# Designing a minibinder for a DUF6881 protein

The target is a DUF6881 domain-containing protein from Pseudomonadota.

Target sequence: MNYIKVKWVHNFTDEPVWLYSELNDSREETRKVEIFPDGSYCYAYDEKSSGTTLLSITPLPTLEEIAEDPQFLPEEIQIGEFEEAWAKAVSG

Starting design: QSLFELLAPSKSPRQRRNARIIAELLEAAVAEGIMSEADARELASSLGKPKPKRRLSPARIVFAYLGRKYGEEARERAIRILERLRRNQ

Here is the predicted structure of the unmutated complex.
């Protein structure tokens, strides 16, 4: 599994500002956390999701491809950082 | 060809479940007069392809598209549609 986070720079109040993804070897999302401007956390995985958060239906591009759009600031993270975001999302 | 079929070519069972939700979102947006059927079909076809553009989330892409082409109220209405669809799951 690879773990990434993407900062999404925008002025909406109802779209996520951070998107965390757990990716398998085919770069398909298996778990996702979205953090919104009001500080709320939403999640998705195969069996369940909250709010408007859904897993992608296609593999994610590379970090370099994501960064081609300057509104997205991607970086690779380790499982520990993902698990912290996940725990907050599923407990809330 | 249905919106679901455009979204779900060669998708796994797990991906097809999410593609159905996105198809329902687009169908509801068309039925409520938020967007044209032609635009919904074009967007669904694009979202179902692995390329040429990367996608973070098809729901977020739909919202951004509606905001850009149909305005902020259209985007907000689509978000409420998805929230409603998710409560009924």
């Amino acid at each position: 599994m690879n773990y990434i986070k993407v900062k999404w720079v925008h002025n909406f109040t109802d779209e996520p500002v951070w998107l965390y993804s757990e990716l398998n070897d085919s770069r398909e999302e298996t778990r996702k956390v979205e953090i919104f401007p009001d500080g709320s956390y939403c999640y998705a995985y195969d069996e369940k999701s909250s709010g408007t958060t859904l897993l992608s239906i296609t593999p994610l591009p590379t970090l370099e491809e994501i960064a081609e759009d300057p509104q997205f600031l991607p970086e690779e993270i380790q499982i520990g950082e993902f698990e912290e975001a996940w725990a907050k999302a599923v407990s809330g | 060809q249905s919106l679901f079929e455009l979204l779900a070519p060669s998708k796994s069972p797990r991906q097809r479940r999410n593609a159905r939700i996105i198809a329902e979102l687009l169908e509801a947006a068309v039925a409520e007069g938020i967007m044209s059927e032609a635009d919904a079909r074009e967007l669904a076809s694009s979202l179902g392809k692995p390329k040429p553009k990367r996608r973070l989330s098809p729901a977020r892409i739909v919202f951004a598209y509606l905001g850009r082409k149909y305005g902020e109220e259209a985007r907000e209405r689509a978000i409420r549609i998805l929230e409603r669809l998710r409560r009924n799951q």

Every structure and outcome here comes from a computer prediction, and none is a laboratory measurement.

## The binder's loop and helix 4

Does the binder's loop need its arginine, as tested by R54→G?

Result: Predicted binding is essentially unchanged, so the starting design stays. R54 only grazes the target's P61, E65, E68, D69 and F72, and glycine keeps a faint contact with P61. The long side chain appears to contribute little.

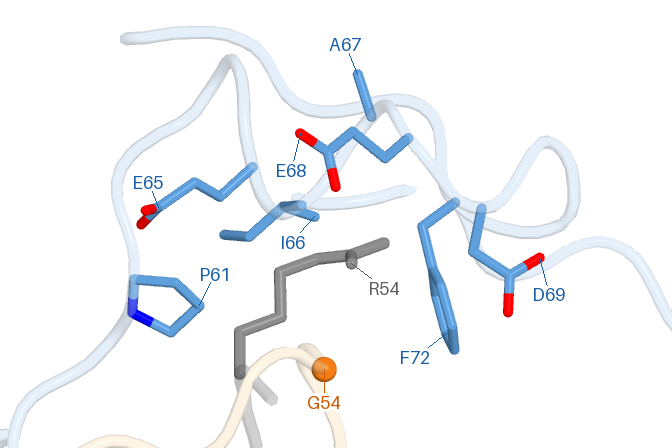
R54→G beside target P61, E65, E68, D69 and F72, with the old side chain gray, the new one orange and target residues blue. Throughout, dashed lines are the polar contacts of just the one model drawn; some don't hold up in repeat predictions, and the text doesn't count them.

What does F63→L do in the binder's helix 4?

Result: The variant is predicted to bind far more weakly. F63 brushes the target's E15 and T52, whereas leucine makes no lasting contact, and binder E83 also leaves T52. Such light contacts hardly explain the loss; the ring may help position the binder's helices.

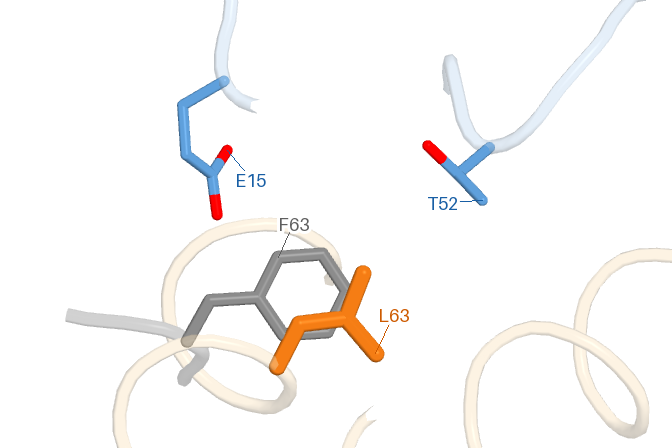
F63→L with target E15 and T52.

How does R60→H fare in the same helix?

Result: Much weaker binding is predicted, and the binder can no longer be placed reliably. R60 forms salt bridges with the target's E15 and E34, lies against P16, F36 and T52, and hydrogen-bonds to T52, including its backbone. Histidine, shorter and mostly uncharged, probably cannot sustain this network.

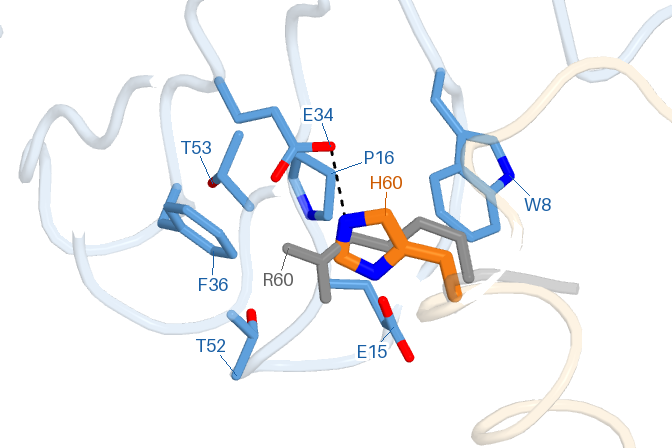
R60→H among target E15, P16, E34, F36 and T52.

## Binder arginines facing target acids

What follows from reversing a charge in binder helix 2 with R14→E?

Result: This variant is predicted to bind more weakly. R14 rests against the target's D46 in a salt bridge. Glutamate puts a negative charge beside that aspartate, which likely turns attraction into repulsion.

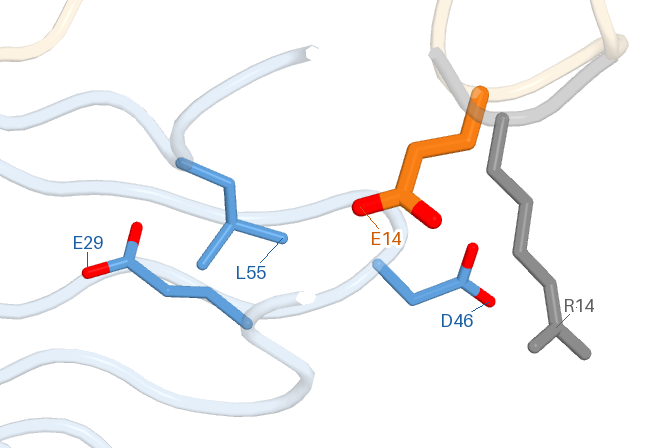
R14→E near target E29, D46 and L55.

What happens with R75→M in binder helix 5?

Result: Predicted binding becomes far weaker, and the binder's position is uncertain. R75 lies against the target's F12 and pairs with D14 and E15. Methionine offers a long greasy chain but no charge, so the missing salt bridges are the likely cause.

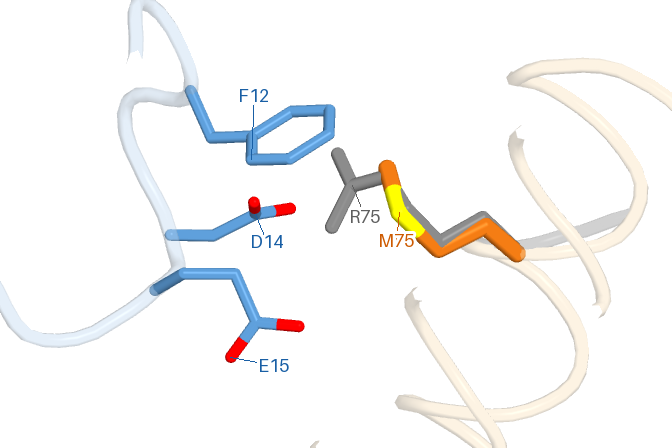
R75→M, with the variant laid onto the earlier design's pose, beside target F12, D14 and E15.

## The binder's loop and surrounding helices

How do R54→F + L56→A in the binder's loop and E72→P in helix 5 work together?

Result: The combination is predicted to bind much more weakly. F54 settles against the target's W8 and F72, while A56 trades leucine's contact with F72 for a backbone hydrogen bond to K32. P72 removes a negative charge near target D14, but proline can disrupt a helix. Other contacts shift too, and binder R60 loses its bond to the backbone of target T52. No single change can be blamed.

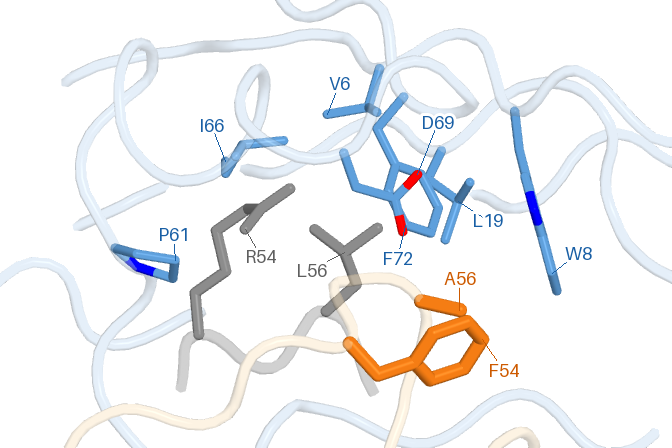
L56→A and R54→F near target V6, W8, L19 and F72.

What about L47→E in binder helix 3?

Result: Weaker binding is predicted. L47 skims the target's I57 and T58, and glutamate still skims I57. That small difference explains little, though losing a hydrophobic side chain might unsettle the binder's own fold.

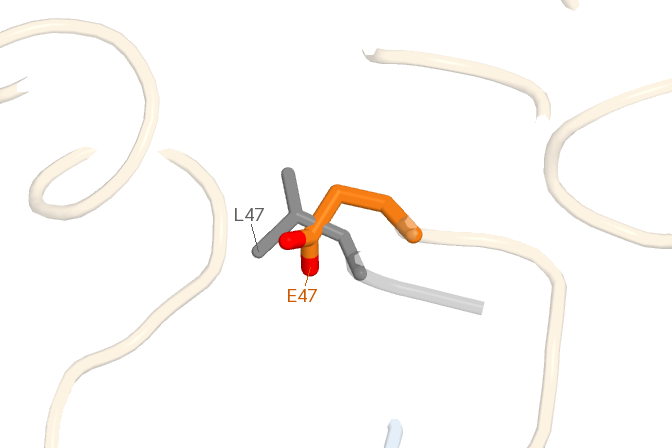
L47→E, with no target residue close enough to be drawn.

How does the binder respond to R14→E + E76→P + R86→E?

Result: It is predicted to bind far more weakly, with no dependable placement on the target. The changes remove R14's salt bridge to target D46 and, in helix 5, R86's hydrogen bond to target S49. Proline replaces an acid near target D14 but may distort that helix. R14→E is unfavorable alone; the other changes' shares are unknown.

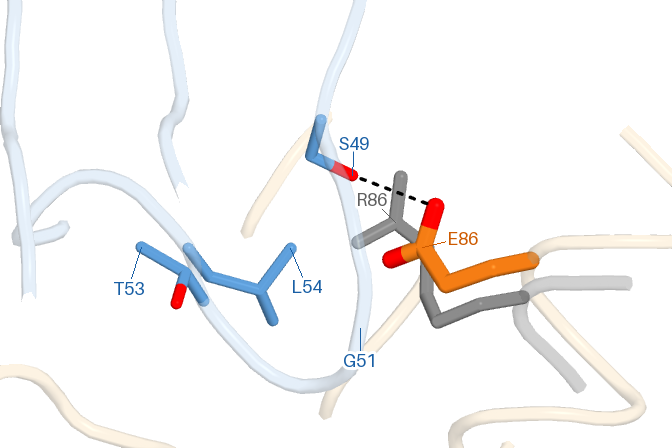
R86→E near target S49, G51, T53 and L54.

What does a hydrophobic side chain do in binder helix 2, with R14→L?

Result: The prediction is for weaker binding. Leucine touches the target's D46 and L55, and binder I22 gains contact with target L54. However, neither binder position 14 nor R17 now forms a salt bridge with D46. Together with R14→E, this suggests that the site prefers a positive charge.

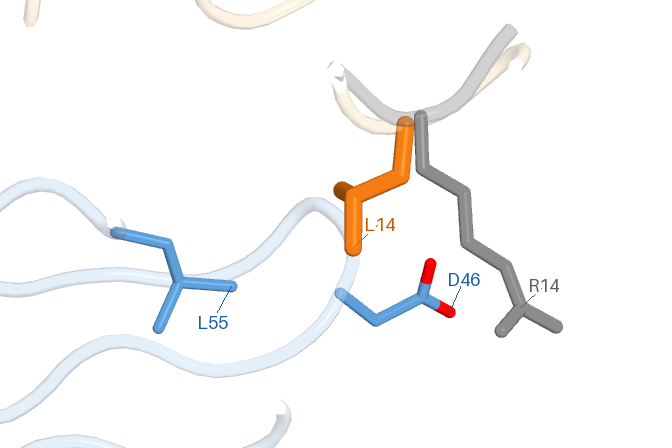
R14→L with target D46 and L55.

What is the effect of I79→S in binder helix 5?

Result: The variant is expected to bind more weakly. I79 lightly touches the target's D14, E15 and T52, and serine stays near D14 and T52. Contacts actually appear elsewhere, including a salt bridge from binder K53 to target E65, so the interface leaves the loss unexplained. Isoleucine may support the binder's own structure.

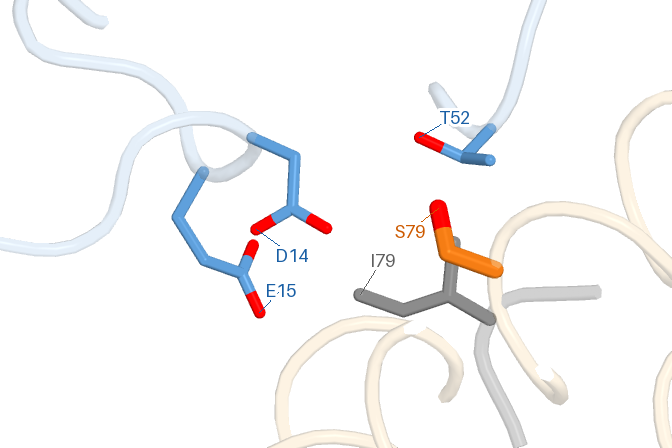
I79→S beside target D14, E15 and T52.

What comes of L56→Y in the binder's loop with R75→K + I79→K in helix 5?

Result: Predicted binding is much weaker. Tyrosine extends leucine's contact with target F72 to V6, L19, L60 and I66. K75 keeps the salt bridges to target D14 and E15, and K79 bonds to D14 and touches T52, although binder E83 loses T52. The richer contacts do not explain the outcome, and the changes cannot be judged separately.

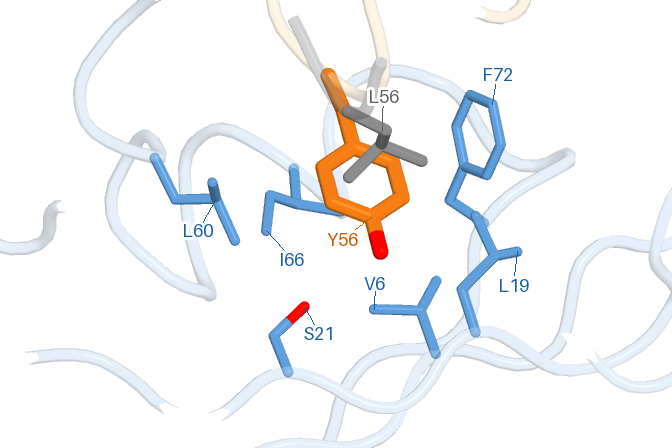
L56→Y among target V6, L19, L60, I66 and F72.

## Binder helix 4 and its neighbors

What does A64→L do in binder helix 4?

Result: It is predicted to bind more tightly and becomes the best design so far. Alanine has no lasting contact with the target, whereas leucine reaches the aromatic rings of W8 and F12. Binder F63 also settles against target T52. Covering those rings with a hydrophobic side chain plausibly accounts for the gain.

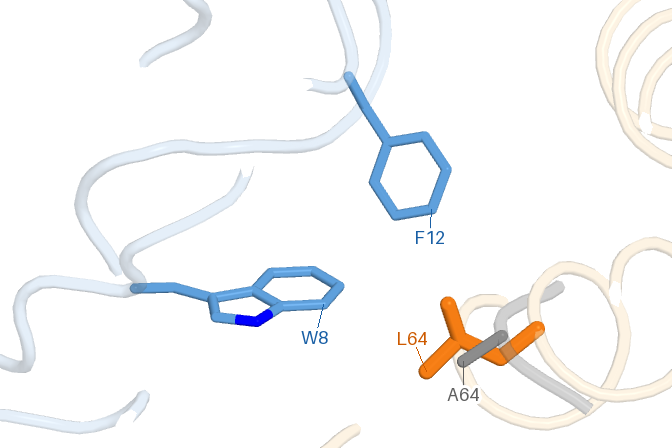
A64→L with target W8 and F12.

On that design, what happens with L64→M + E72→F + I79→Y?

Result: Far weaker binding is predicted. Methionine still meets the target's W8 and F12. Phenylalanine removes the acid near target D14 but finds no partner, and Y79 exchanges isoleucine's contact with D14 for T52 and a hydrogen bond to E15. Binder R14 and R17 lose hydrogen bonds to the target's backbone at E29 and D46. The bulky rings may shift the binder, but no change is isolated.

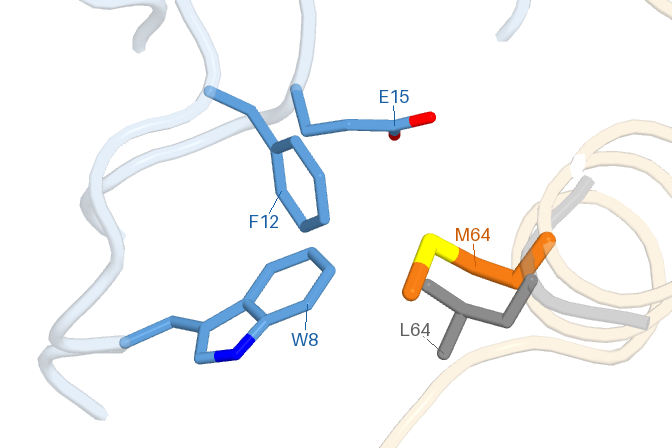
L64→M near target W8, F12 and E15.

How does I21→L + K51→L + R60→K compare with the best design so far?

Result: The variant is predicted to bind much more weakly, and no reliable arrangement of the complex emerges. Before the changes, I21 in helix 2 lies against target L54, and K51 in the loop grazes target T58. Lysine keeps R60's charge but lacks its broad hydrogen-bonding tip. Given R60→H, that makes R60→K a plausible cause, though it is not tested alone.

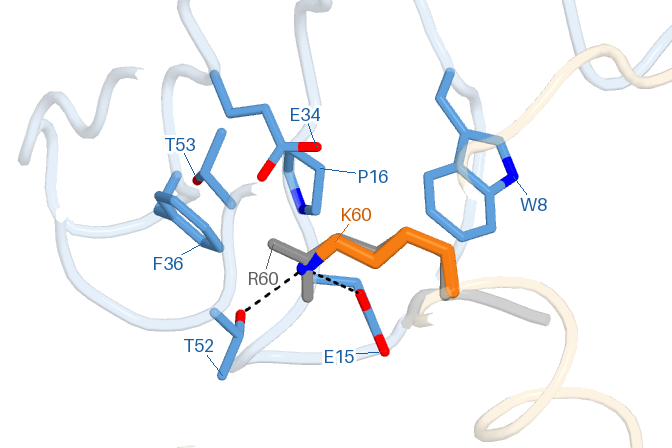
R60→K among target E15, P16, E34, F36 and T52.

## The binder's loops and helix 2

What does reversing a charge in the binder's loop with K51→E do?

Result: Tighter binding is predicted, making this the best design so far, with L64 retained. K51 only brushes target T58, and glutamate has no persistent contact. Binder R17 gains contact with target E47, while binder F63 loses target T52. The contacts offer no clear explanation, so the benefit may be indirect.

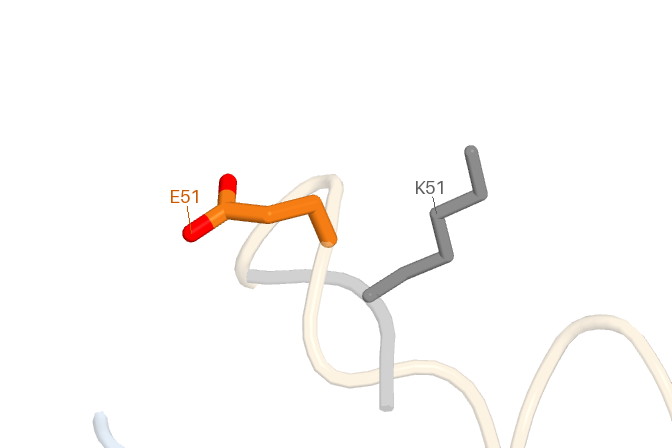
K51→E, with no target residue close enough to be drawn.

What about the nearby reversal R54→E, added to that design?

Result: This one is predicted to bind more weakly. R54 here skims the target's T58, L60 and P61, while glutamate skims only P61, and binder I79 loses target D14. Since glycine is tolerated in the starting design, the added negative charge beside an acidic target is a likelier cause than the missing arginine.

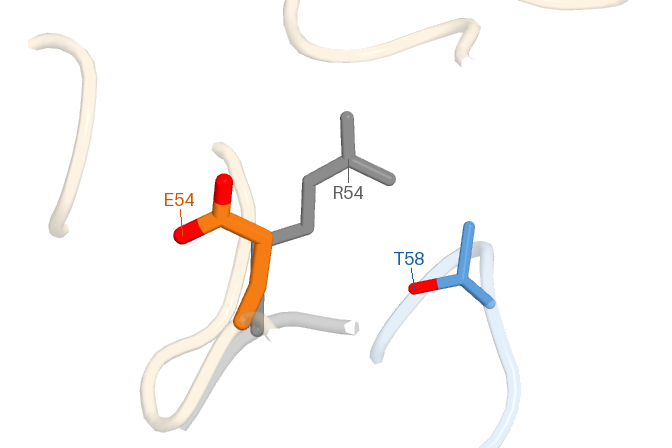
R54→E with target T58.

How does S10→G + I22→V + R55→I fare against the best design so far?

Result: The variant is predicted to bind more tightly, and these changes are kept. Binder loop position 10 has no lasting target contact either way, and V22 in helix 2 loosens the contact with target L54. In the later loop, R55 hydrogen-bonds to the backbone of target E65 and I66 and lies against I66, D69 and F72. Isoleucine instead nestles among V6, L60, I66 and F72. Binder S12 and Q15 also gain target E28, and R14 gains T30. The hydrophobic fit of I55 is a plausible contributor, but the credit cannot be divided.

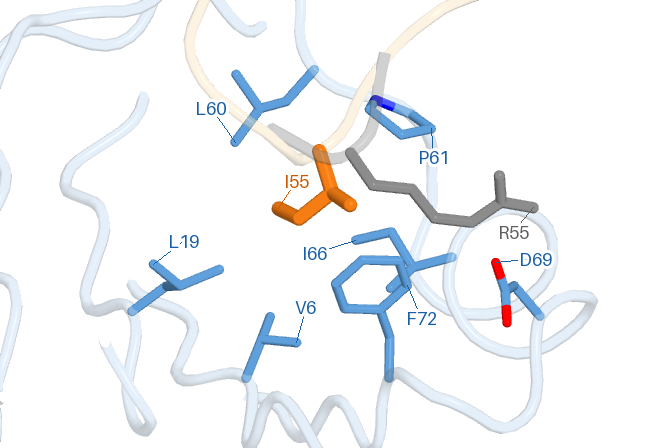
R55→I among target V6, L60, I66, D69 and F72.

## The final design

The best design overall carries S10→G + I22→V + K51→E + R55→I + A64→L. It is predicted to bind far more tightly than the starting design, with a confidently modelled interface.

Final sequence: QSLFELLAPGKSPRQRRNARIVAELLEAAVAEGIMSEADARELASSLGKPEPKRILSPARIVFLYLGRKYGEEARERAIRILERLRRNQ

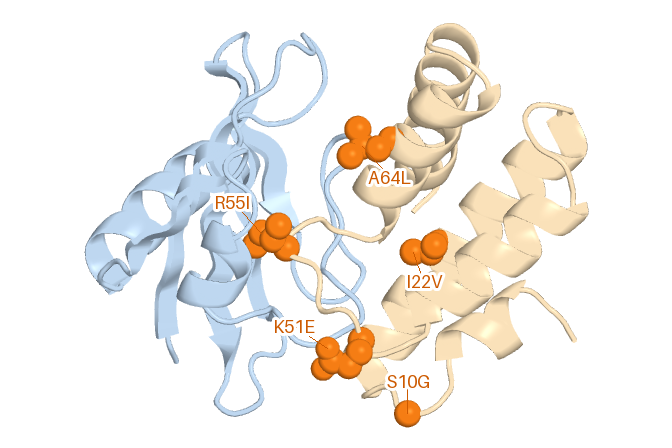
The final complex, with the target pale blue, the binder pale orange and side chains that differ from the start as orange spheres.

## What does this target want from a binder?

The predictions favor arginines facing the target's acids. Binder R60 engages target E15, E34 and T52, and R75 engages target F12, D14 and E15. Binder R14 and R17 cover the region around target E28, D46 and E47. Every variant that replaces R14, R60 or R75 is predicted to bind more weakly.

They also favor aliphatic side chains on the target's hydrophobic surface. Binder L64 on target W8 and F12 is the clearest case. Binder I55 and L56 cover the adjoining patch of target V6, W8, L60, I66 and F72, though neither is tested alone. Binder F63, I79 and L47 are worth keeping despite modest contacts, and glutamate is preferred to lysine at binder position 51.

The predictions argue against acids at binder positions 14, 47 and 54. Helix prolines and new aromatic rings warrant caution, although they appear only in combined variants. Extra contacts alone do not ensure tighter predicted binding.